The binder covered a stretch of a bacterial DUF6036 domain-containing protein made up of an exposed β-strand, the loop leading into it, the N-terminal segment, and neighbouring helices bearing both hydrophobic and basic side chains.

Target sequence: MDETKAVLPQGWRDRLVFVAGENTRFVRGWCLEIYDLAISKYVAGREKDLDYTRSLARHGMATRSLLEQRLEGTSLDPGVRVRIAGRIQRDFAVAPGDAG

Starting minibinder, 77 residues: MREIARQIISRARQYLREHAFRPPDGPPSAIAHFELPDGRIVAFEFEESPEGRLTVEGHSDNAAEVAAEIERVLAEE

Here is the predicted structure of the unmutated complex.
């Protein structure tokens, strides 16, 4: 029985962001914390996901060190882990001037 | 089921507009879990289009029925 399909860092449940408006009678909601969301998008790897995570890095909404910490806490095949780690480093790198 | 879908939509929009990161050149996005009145937990990915339309994708085995109802409610707006 699969309860969730997302690949997420250890401890993600404890970091959930509660989304309760003034009306909480029927449905309670929680969103992934931004670093855990980012890891899930790096793992999913769709073009739109990687556009999102690059924007997150380039606009200072995350630190590289914490994002790398979350990656280390995520169960992944070694090849997948290496590819994602490389992408994170490139997202935070100052471009060497390829486009000018 | 319709009431549940309406509350999920309301919470997702509130989070996307008030709390989520808003990329300058792309949609805000969130993955959210909701505890239903009967104790089940369902999960969805939400995005808001540049025009403000909400899209939903299920992220748990039991999400498909609820996602379909969410889409029906959104279509009525």
């Amino acid at each position: 029985m699969d309860e969730t399909k997302a690949v997420l860092p250890q401890g993600w449940r404890d970091r959930l962001v509660f989304v309760a408006g003034e009306n909480t009678r029927f449905v309670r909601g929680w969103c992934l914390e931004i670093y855990d969301l980012a890891i899930s998008k790096y793992v999913a790897g769709r073009e739109k996901d990687l556009d999102y995570t690059r924007s997150l890095a380039r606009h200072g909404m995350a630190t590289r060190s914490l994002l790398e910490q979350r990656l280390e806490g995520t169960s992944l095949d070694p090849g997948v882990r290496v590819r994602i780690a490389g992408r994170i480093q490139r997202d935070f790198a100052v471009a060497p001037g390829d486009a000018g | 089921m319709r009431e549940i879908a309406r509350q999920i939509i309301s919470r997702a929009r509130q989070y996307l507009r008030e709390h989520a990161f808003r990329p300058p050149d792309g949609p805000p996005s969130a993955i959210a879990h909701f505890e239903l009145p009967d104790g089940r937990i369902v999960a969805f990915e939400f995005e808001e289009s540049p025009e403000g339309r909400l899209t939903v994708e299920g992220h748990s085995d039991n999400a498909a029925e609820v996602a379909a109802e969410i889409e029906r409610v959104l279509a009525e707006e």

All structures and effects on binding described here came from computation, not measurement.

At the start, binder Ile31, His33 and Glu35 in strand 1 made backbone hydrogen bonds with target Leu32, Trp30 and Arg28. The binder's first helix lay over target Val19 and Val27, and its acidic second strand faced target Lys41 and Lys48. Each variant was made by editing the template, the best binder up to that point.

## Variant 1

Tyr15→Met and His33→Phe were together expected to help. In strand 1, His33 had rested against target Trp12. Phe33 kept that contact and the backbone pairing while also reaching target Thr4, Leu16 and Leu32, a largely hydrophobic pocket that probably suited a nonpolar ring. In helix 1, Met15 stayed on target Val19 and Cys31 and exchanged Val17 for Gly29 and Trp30. Neither edit could be credited alone, and both entered the template.

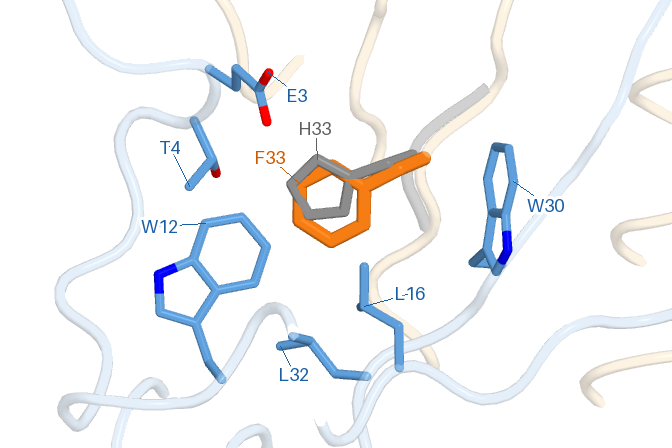
His33→Phe, with the old side chain gray, the new one orange, and target Thr4, Trp12, Leu16 and Leu32 blue. Throughout, dashed lines are the polar contacts of just the one model drawn; the text goes by what most predictions agree on, which may be fewer bonds.

## Variant 2

Phe34→Tyr, in strand 1, was expected to hurt. Phenylalanine had lain over target Gly29, and tyrosine touched both Gly29 and Val27, so the contacts did not explain the loss. Possibly the added hydroxyl was poorly accommodated on this nonpolar patch. The template kept Phe34.

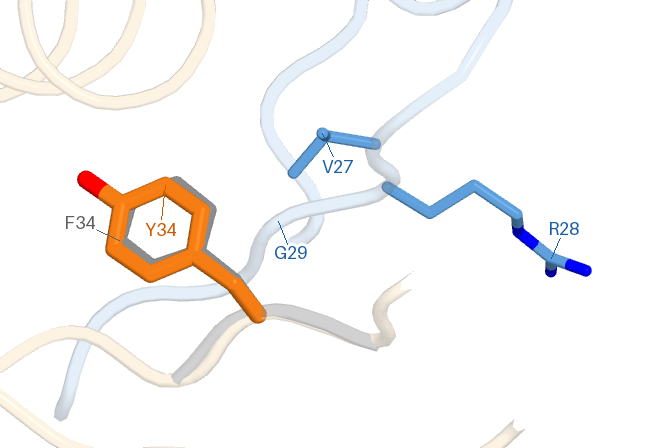
Phe34→Tyr beside target Val27, Arg28 and Gly29.

## Variant 3

The combination of Pro23→Asp, Phe33→Gln and Glu47→Asp was predicted to hurt. Gln33 kept its backbone pairing but left the pocket around target Trp12 for Trp30. In the binder loop, Asp23 traded proline's contact with target Tyr52 for hydrogen bonds to Ser55 and His59, while binder Asp47 preserved the salt bridge to target Lys48. Lost hydrophobic packing seemed the likeliest cost, and no edit was kept.

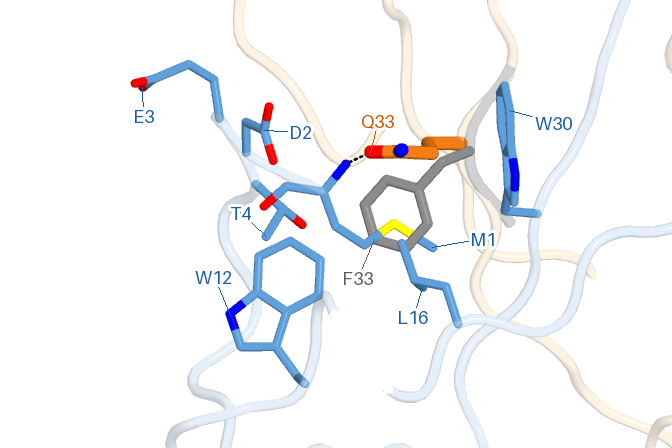
Phe33→Gln with target Thr4, Trp12, Leu16 and Trp30.

## Variant 4

Gln7→Ile, His19→Met and Ala32→Tyr were expected to hurt badly and were discarded. In helix 1, Ile7 lost contact with target Phe26 and could not replace glutamine's hydrogen bond to the Val27 backbone. Binder His19 had lain against target Val19 and Cys31, whereas methionine only grazed Cys31. Binder Tyr32 touched target Cys31, as alanine had. A looser hold on the target loop may have mattered, though no edit was isolated.

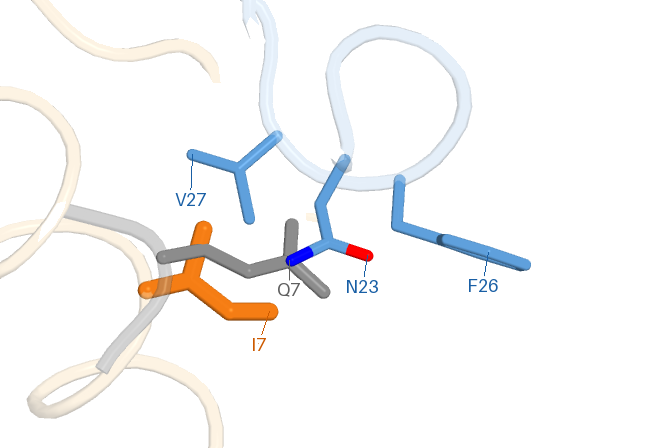
Gln7→Ile near target Asn23, Phe26 and Val27.

## Variant 5

Pairing Phe34→Leu with Asp61→Ser was expected to hurt. Leu34 touched target Val27 instead of Gly29, and binder Gln7 lost its hydrogen bond to Val27. Binder loop position 61 made little contact either way. Glycine leaves the backbone exposed, and a flat ring may have covered it better than a branched chain. The template stood.

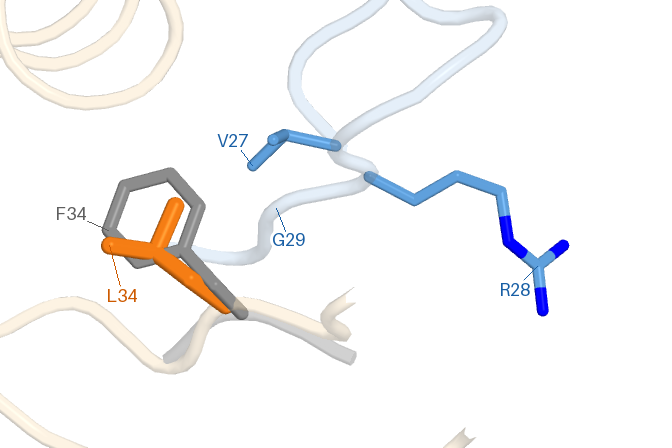
Phe34→Leu against target Val27, Arg28 and Gly29.

## Variant 6

Met15→Ile was expected to make little difference. The shorter, branched side chain held target Val19 and Cys31 but no longer reached Gly29 or Trp30, while binder Arg11 gained a hydrogen bond to target Thr24. Either the changes offset each other or the retained contacts were perhaps enough. Met15 stayed.

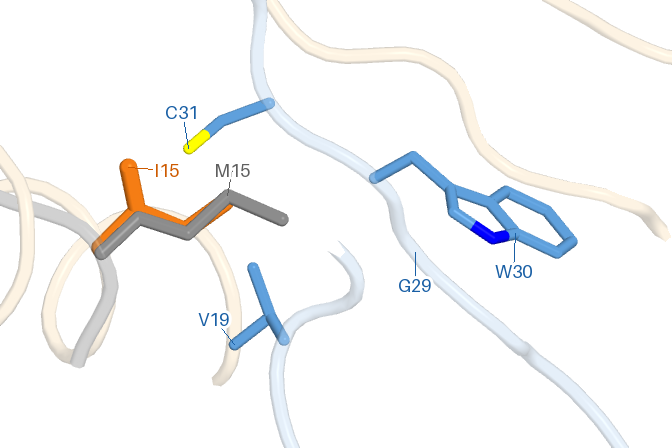
Met15→Ile among target Val19, Gly29, Trp30 and Cys31.

## Variant 7

For Pro24→Ala, the predicted effect was neutral. This loop proline had leaned on target His59, and alanine only brushed target Ser55, suggesting that the original contact contributed little. The template was left unchanged.

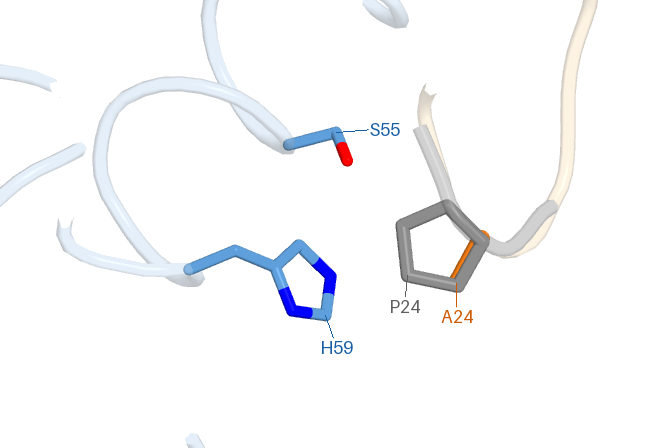
Pro24→Ala near target Ser55 and His59.

## Variant 8

Gln7→Glu was expected to help, and it joined the template. The contacts did not show why: glutamine had touched target Asn23, Phe26 and Val27 and hydrogen-bonded to the Val27 backbone, whereas glutamate here simply lay against Val27. A carboxylate can accept hydrogen bonds from backbone amides in a loop, but this structure showed no such bond.

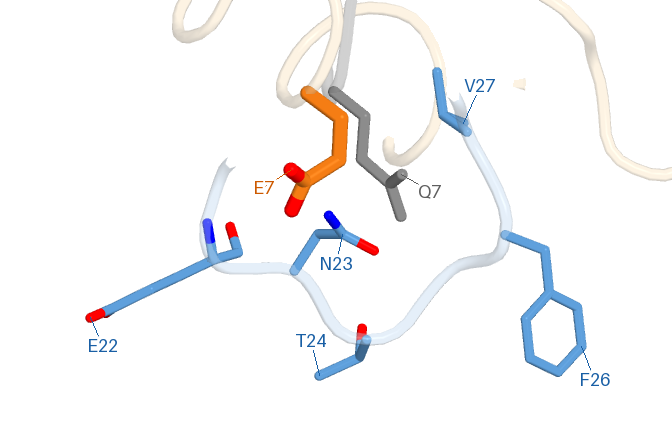
Gln7→Glu beside target Asn23, Thr24, Phe26 and Val27.

## Variant 9

Taken together, Glu3→Trp, Ala20→Leu and Phe21→Leu were expected to hurt. From the binder loop, Phe21 had nestled among target Ile34, Tyr35, Leu56, Met61 and Ala62; leucine retained only Met61. Binder Trp3 gained target Phe26 and Val27, and binder Leu20 gained target Cys31, but these additions apparently did not make up for an underfilled hydrophobic site. None was carried forward.

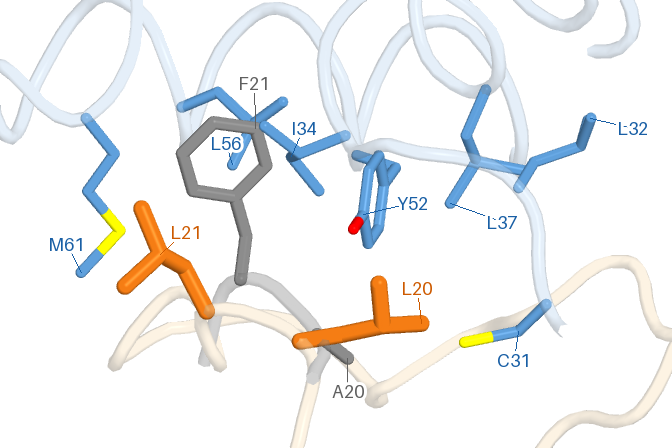
Phe21→Leu and Ala20→Leu with target Cys31, Ile34, Leu56 and Met61.

## Variant 10

Ile8→Leu, in helix 1, was predicted to hurt. Isoleucine had sat against target Val27, which leucine scarcely reached. Farther away, binder Phe21 lost target Tyr35 and Ala62. Since the isomers differ only in branching, shape seemed to matter here beyond hydrophobicity, and Ile8 was retained.

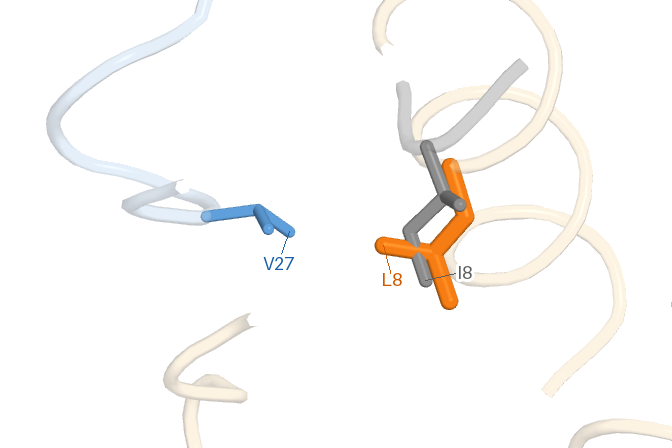
Ile8→Leu next to target Val27.

## Variant 11

Ala30→Lys, Phe34→Tyr and Glu47→Asp were expected to hurt severely. In strand 1, Lys30 made fuller contact with target Cys31 and Leu37 and hydrogen-bonded to the Leu32 backbone, while the other edited positions kept their partners. However, binder Arg11 and Gln14 came away from target Val19. Tyr34 had already been unfavorable alone, and a charge beside hydrophobic residues may have added to the cost. All were dropped.

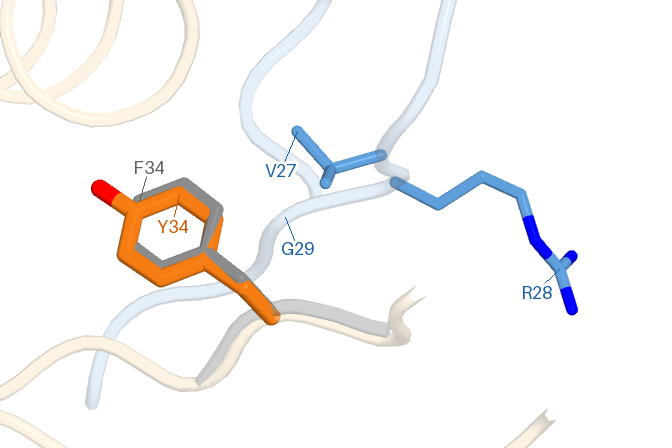
Phe34→Tyr alongside target Val27, Arg28 and Gly29.

## Variant 12

Phe34→Thr with Ile41→Phe was expected to hurt. Thr34 held target Val27 but uncovered Gly29. In strand 2, position 41 moved from target Asp2 to Trp30. The effects could not be separated, but the result fitted a preference for an unsubstituted aromatic ring at binder position 34. Neither edit was adopted.

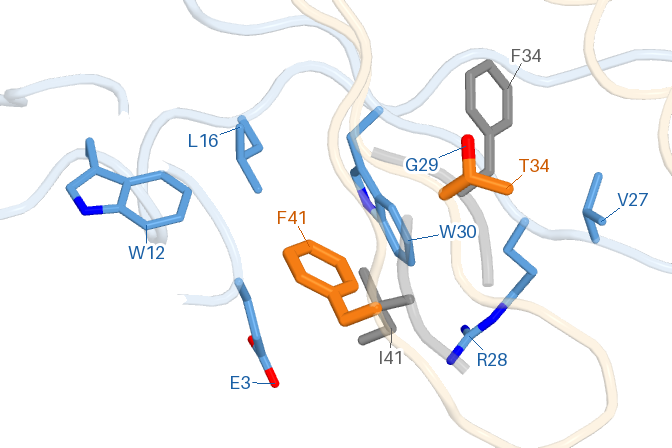
Phe34→Thr and Ile41→Phe with target Val27, Gly29 and Trp30.

## Variant 13

Arg11→Leu, Gln14→Leu and His59→Gln were expected to help, giving a new template. The helix 1 leucines gave up hydrogen bonds to the backbone of target Val19 and Ala20. Both lay against Val19, with Leu11 also touching target Ala20 and Thr24. Binder Gln59 preserved the backbone bonds to target Thr4 and Lys5, although binder Asp61 lost its salt bridge to Lys5. Nonpolar cover for target Val19 was a plausible benefit, but the edits were not tested separately.

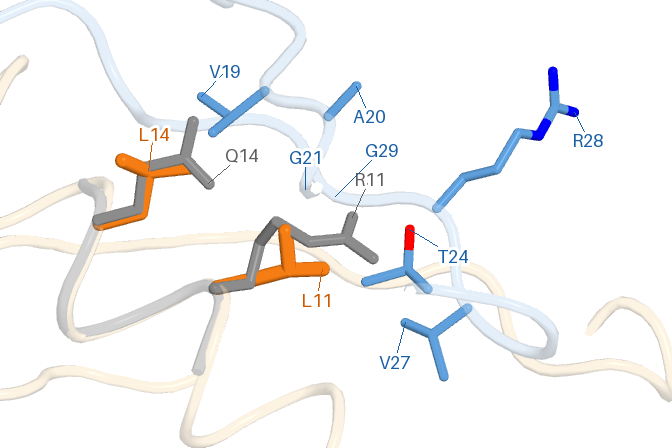
Arg11→Leu and Gln14→Leu over target Val19, Ala20, Gly21 and Thr24.

## Variant 14

Little change was expected from Glu3→Gln and Glu35→Phe. Gln3 stayed on target Phe26. Phe35 lost the salt bridge to target Arg28 but maintained the backbone pairing and the packing against Arg28 and Trp30, which suggested that charge was dispensable at this strand position. The template kept both glutamates.

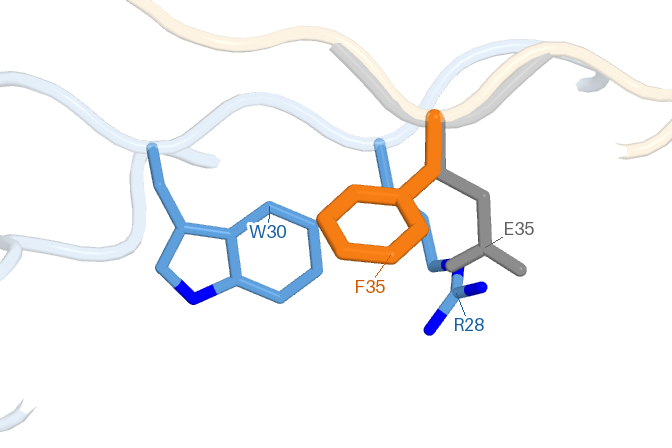
Glu35→Phe beside target Arg28 and Trp30.

## Variant 15

The reversions Met15→Tyr and Gln59→His were expected to hurt. Tyr15 kept methionine's partners and added hydrogen bonds to the backbone of target Gly29 and Trp30, while binder His59 bonded as glutamine had and binder Asp61 regained its salt bridge. Against these gains, binder Leu11 lost target Val19, so the larger ring may have disturbed the seating of helix 1. Neither reversion was kept.

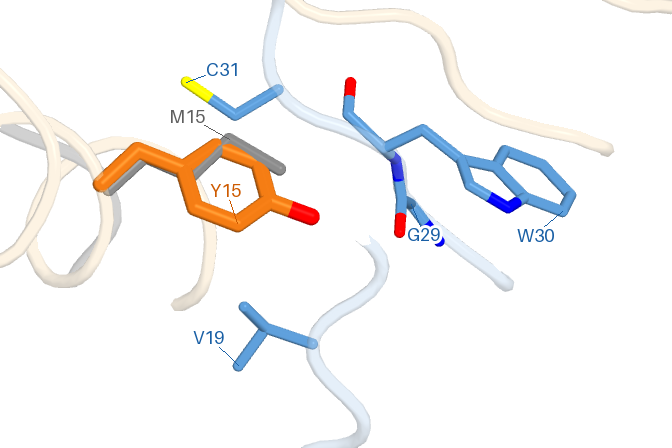
Met15→Tyr among target Val19, Gly29, Trp30 and Cys31.

## Variant 16

As a set, Ile31→Gln, Ile41→Ala and Asn62→Ser were predicted to hurt. Gln31 remained paired with target Leu32 and gained a hydrogen bond to Thr4, but lost Leu37. The other edits made contacts at the target's N-terminal tip, only faintly for Ser62. An amide was probably a poor substitute for isoleucine against the target leucines, though it was not tested alone. The template stood.

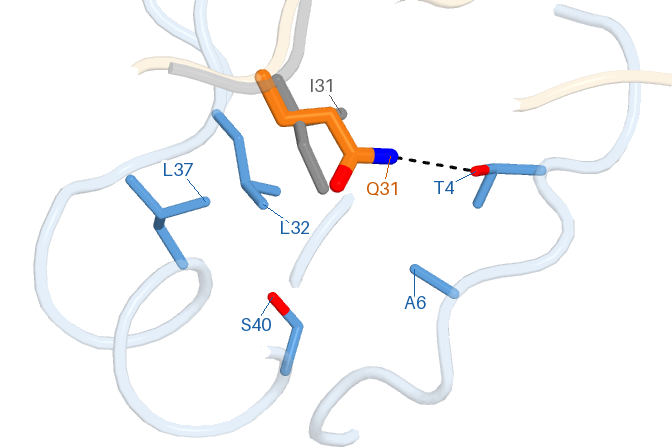
Ile31→Gln with target Thr4, Leu32 and Leu37.

## Variant 17

Pro27→Ile, Glu35→Asp and Glu45→Asp were expected neither to help nor to hurt, and were not retained. Binder position 27 remained at the fringe of target Tyr52. Asp35 kept its backbone bond and salt bridge to target Arg28 but lost Trp30. In strand 2, Asp45 held target Arg46 while losing both the attraction to Lys41 and the repulsion from Asp49, changes that may have cancelled.

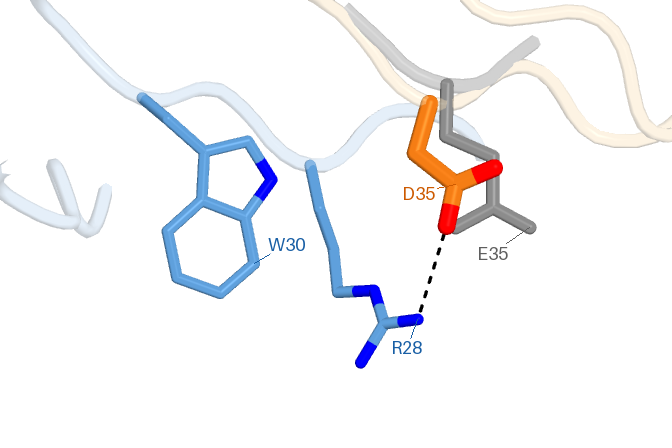
Glu35→Asp near target Arg28 and Trp30.

## Variant 18

Gln59→Arg was expected to leave binding about the same. Arginine kept the backbone bond to target Thr4, lost the one to Lys5, and brought its positive charge near target Arg46. Binder Phe33 and Ile41 gained contact with target Met1, perhaps compensating. Gln59 remained.

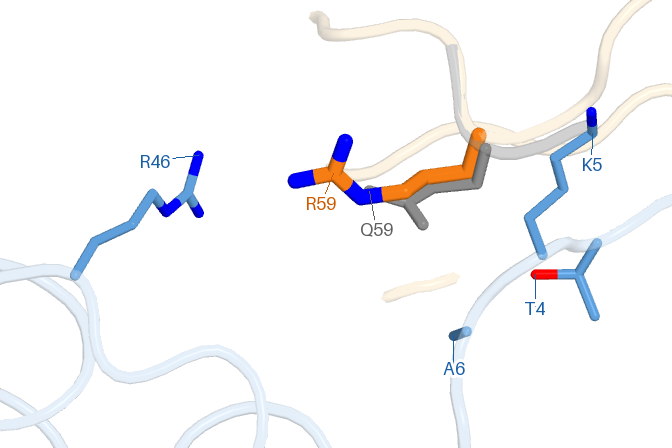
Gln59→Arg with target Thr4, Lys5, Ala6 and Arg46.

## The final template

The best design was variant 13, carrying Gln7→Glu, Arg11→Leu, Gln14→Leu, Tyr15→Met, His33→Phe and His59→Gln. Together these edits were expected to help greatly relative to the start, and the interface was modelled with confidence.

Final sequence: MREIAREIISLARLMLREHAFRPPDGPPSAIAFFELPDGRIVAFEFEESPEGRLTVEGQSDNAAEVAAEIERVLAEE

In the final structure, binder Glu7 hydrogen-bonded to the backbone of target Arg25, Phe26 and Val27, a possible explanation for its earlier predicted benefit.

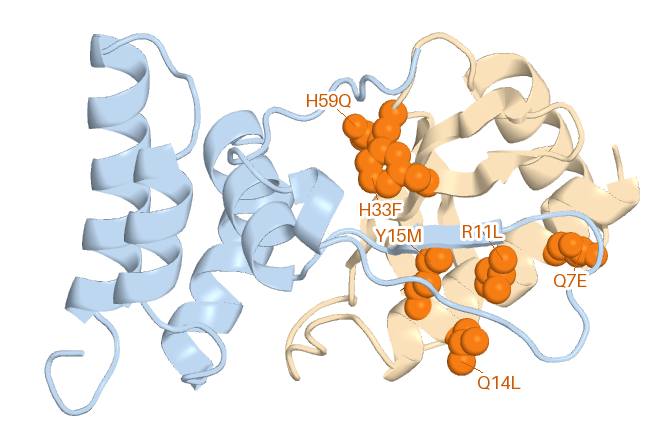
The final complex, with the target pale blue, the binder pale orange, and side chains that differ from the start as orange spheres.

## What the predictions favored

The favored binder paired its first strand with the backbone of target Arg28, Trp30 and Leu32 and surrounded that pairing with hydrophobic side chains: Ile31 against target Leu32 and Leu37, Phe33 in the pocket at target Trp12 and Leu16, and Phe34 over target Val27 and Gly29. From the binder loop, Phe21 filled the site around target Leu56 and Met61.

On helix 1, the predictions favored Glu7 and Ile8 at target Val27, with Leu11, Leu14 and either methionine or isoleucine at position 15 around target Val19. Acidic binder residues 45, 47 and 57 complemented target Lys41, Arg46 and Lys48, while binder positions 24, 27, 35 and 59 tolerated some variation.

The clearest things to avoid in the binder were tyrosine at 34 and leucine at 8. Combined edits also argued against polar side chains at 31 and 33, smaller ones at 21 and 34, isoleucine at 7, tyrosine at 15 and lysine at 30. Where hydrophobic packing was traded for extra hydrogen bonds, predicted binding generally suffered.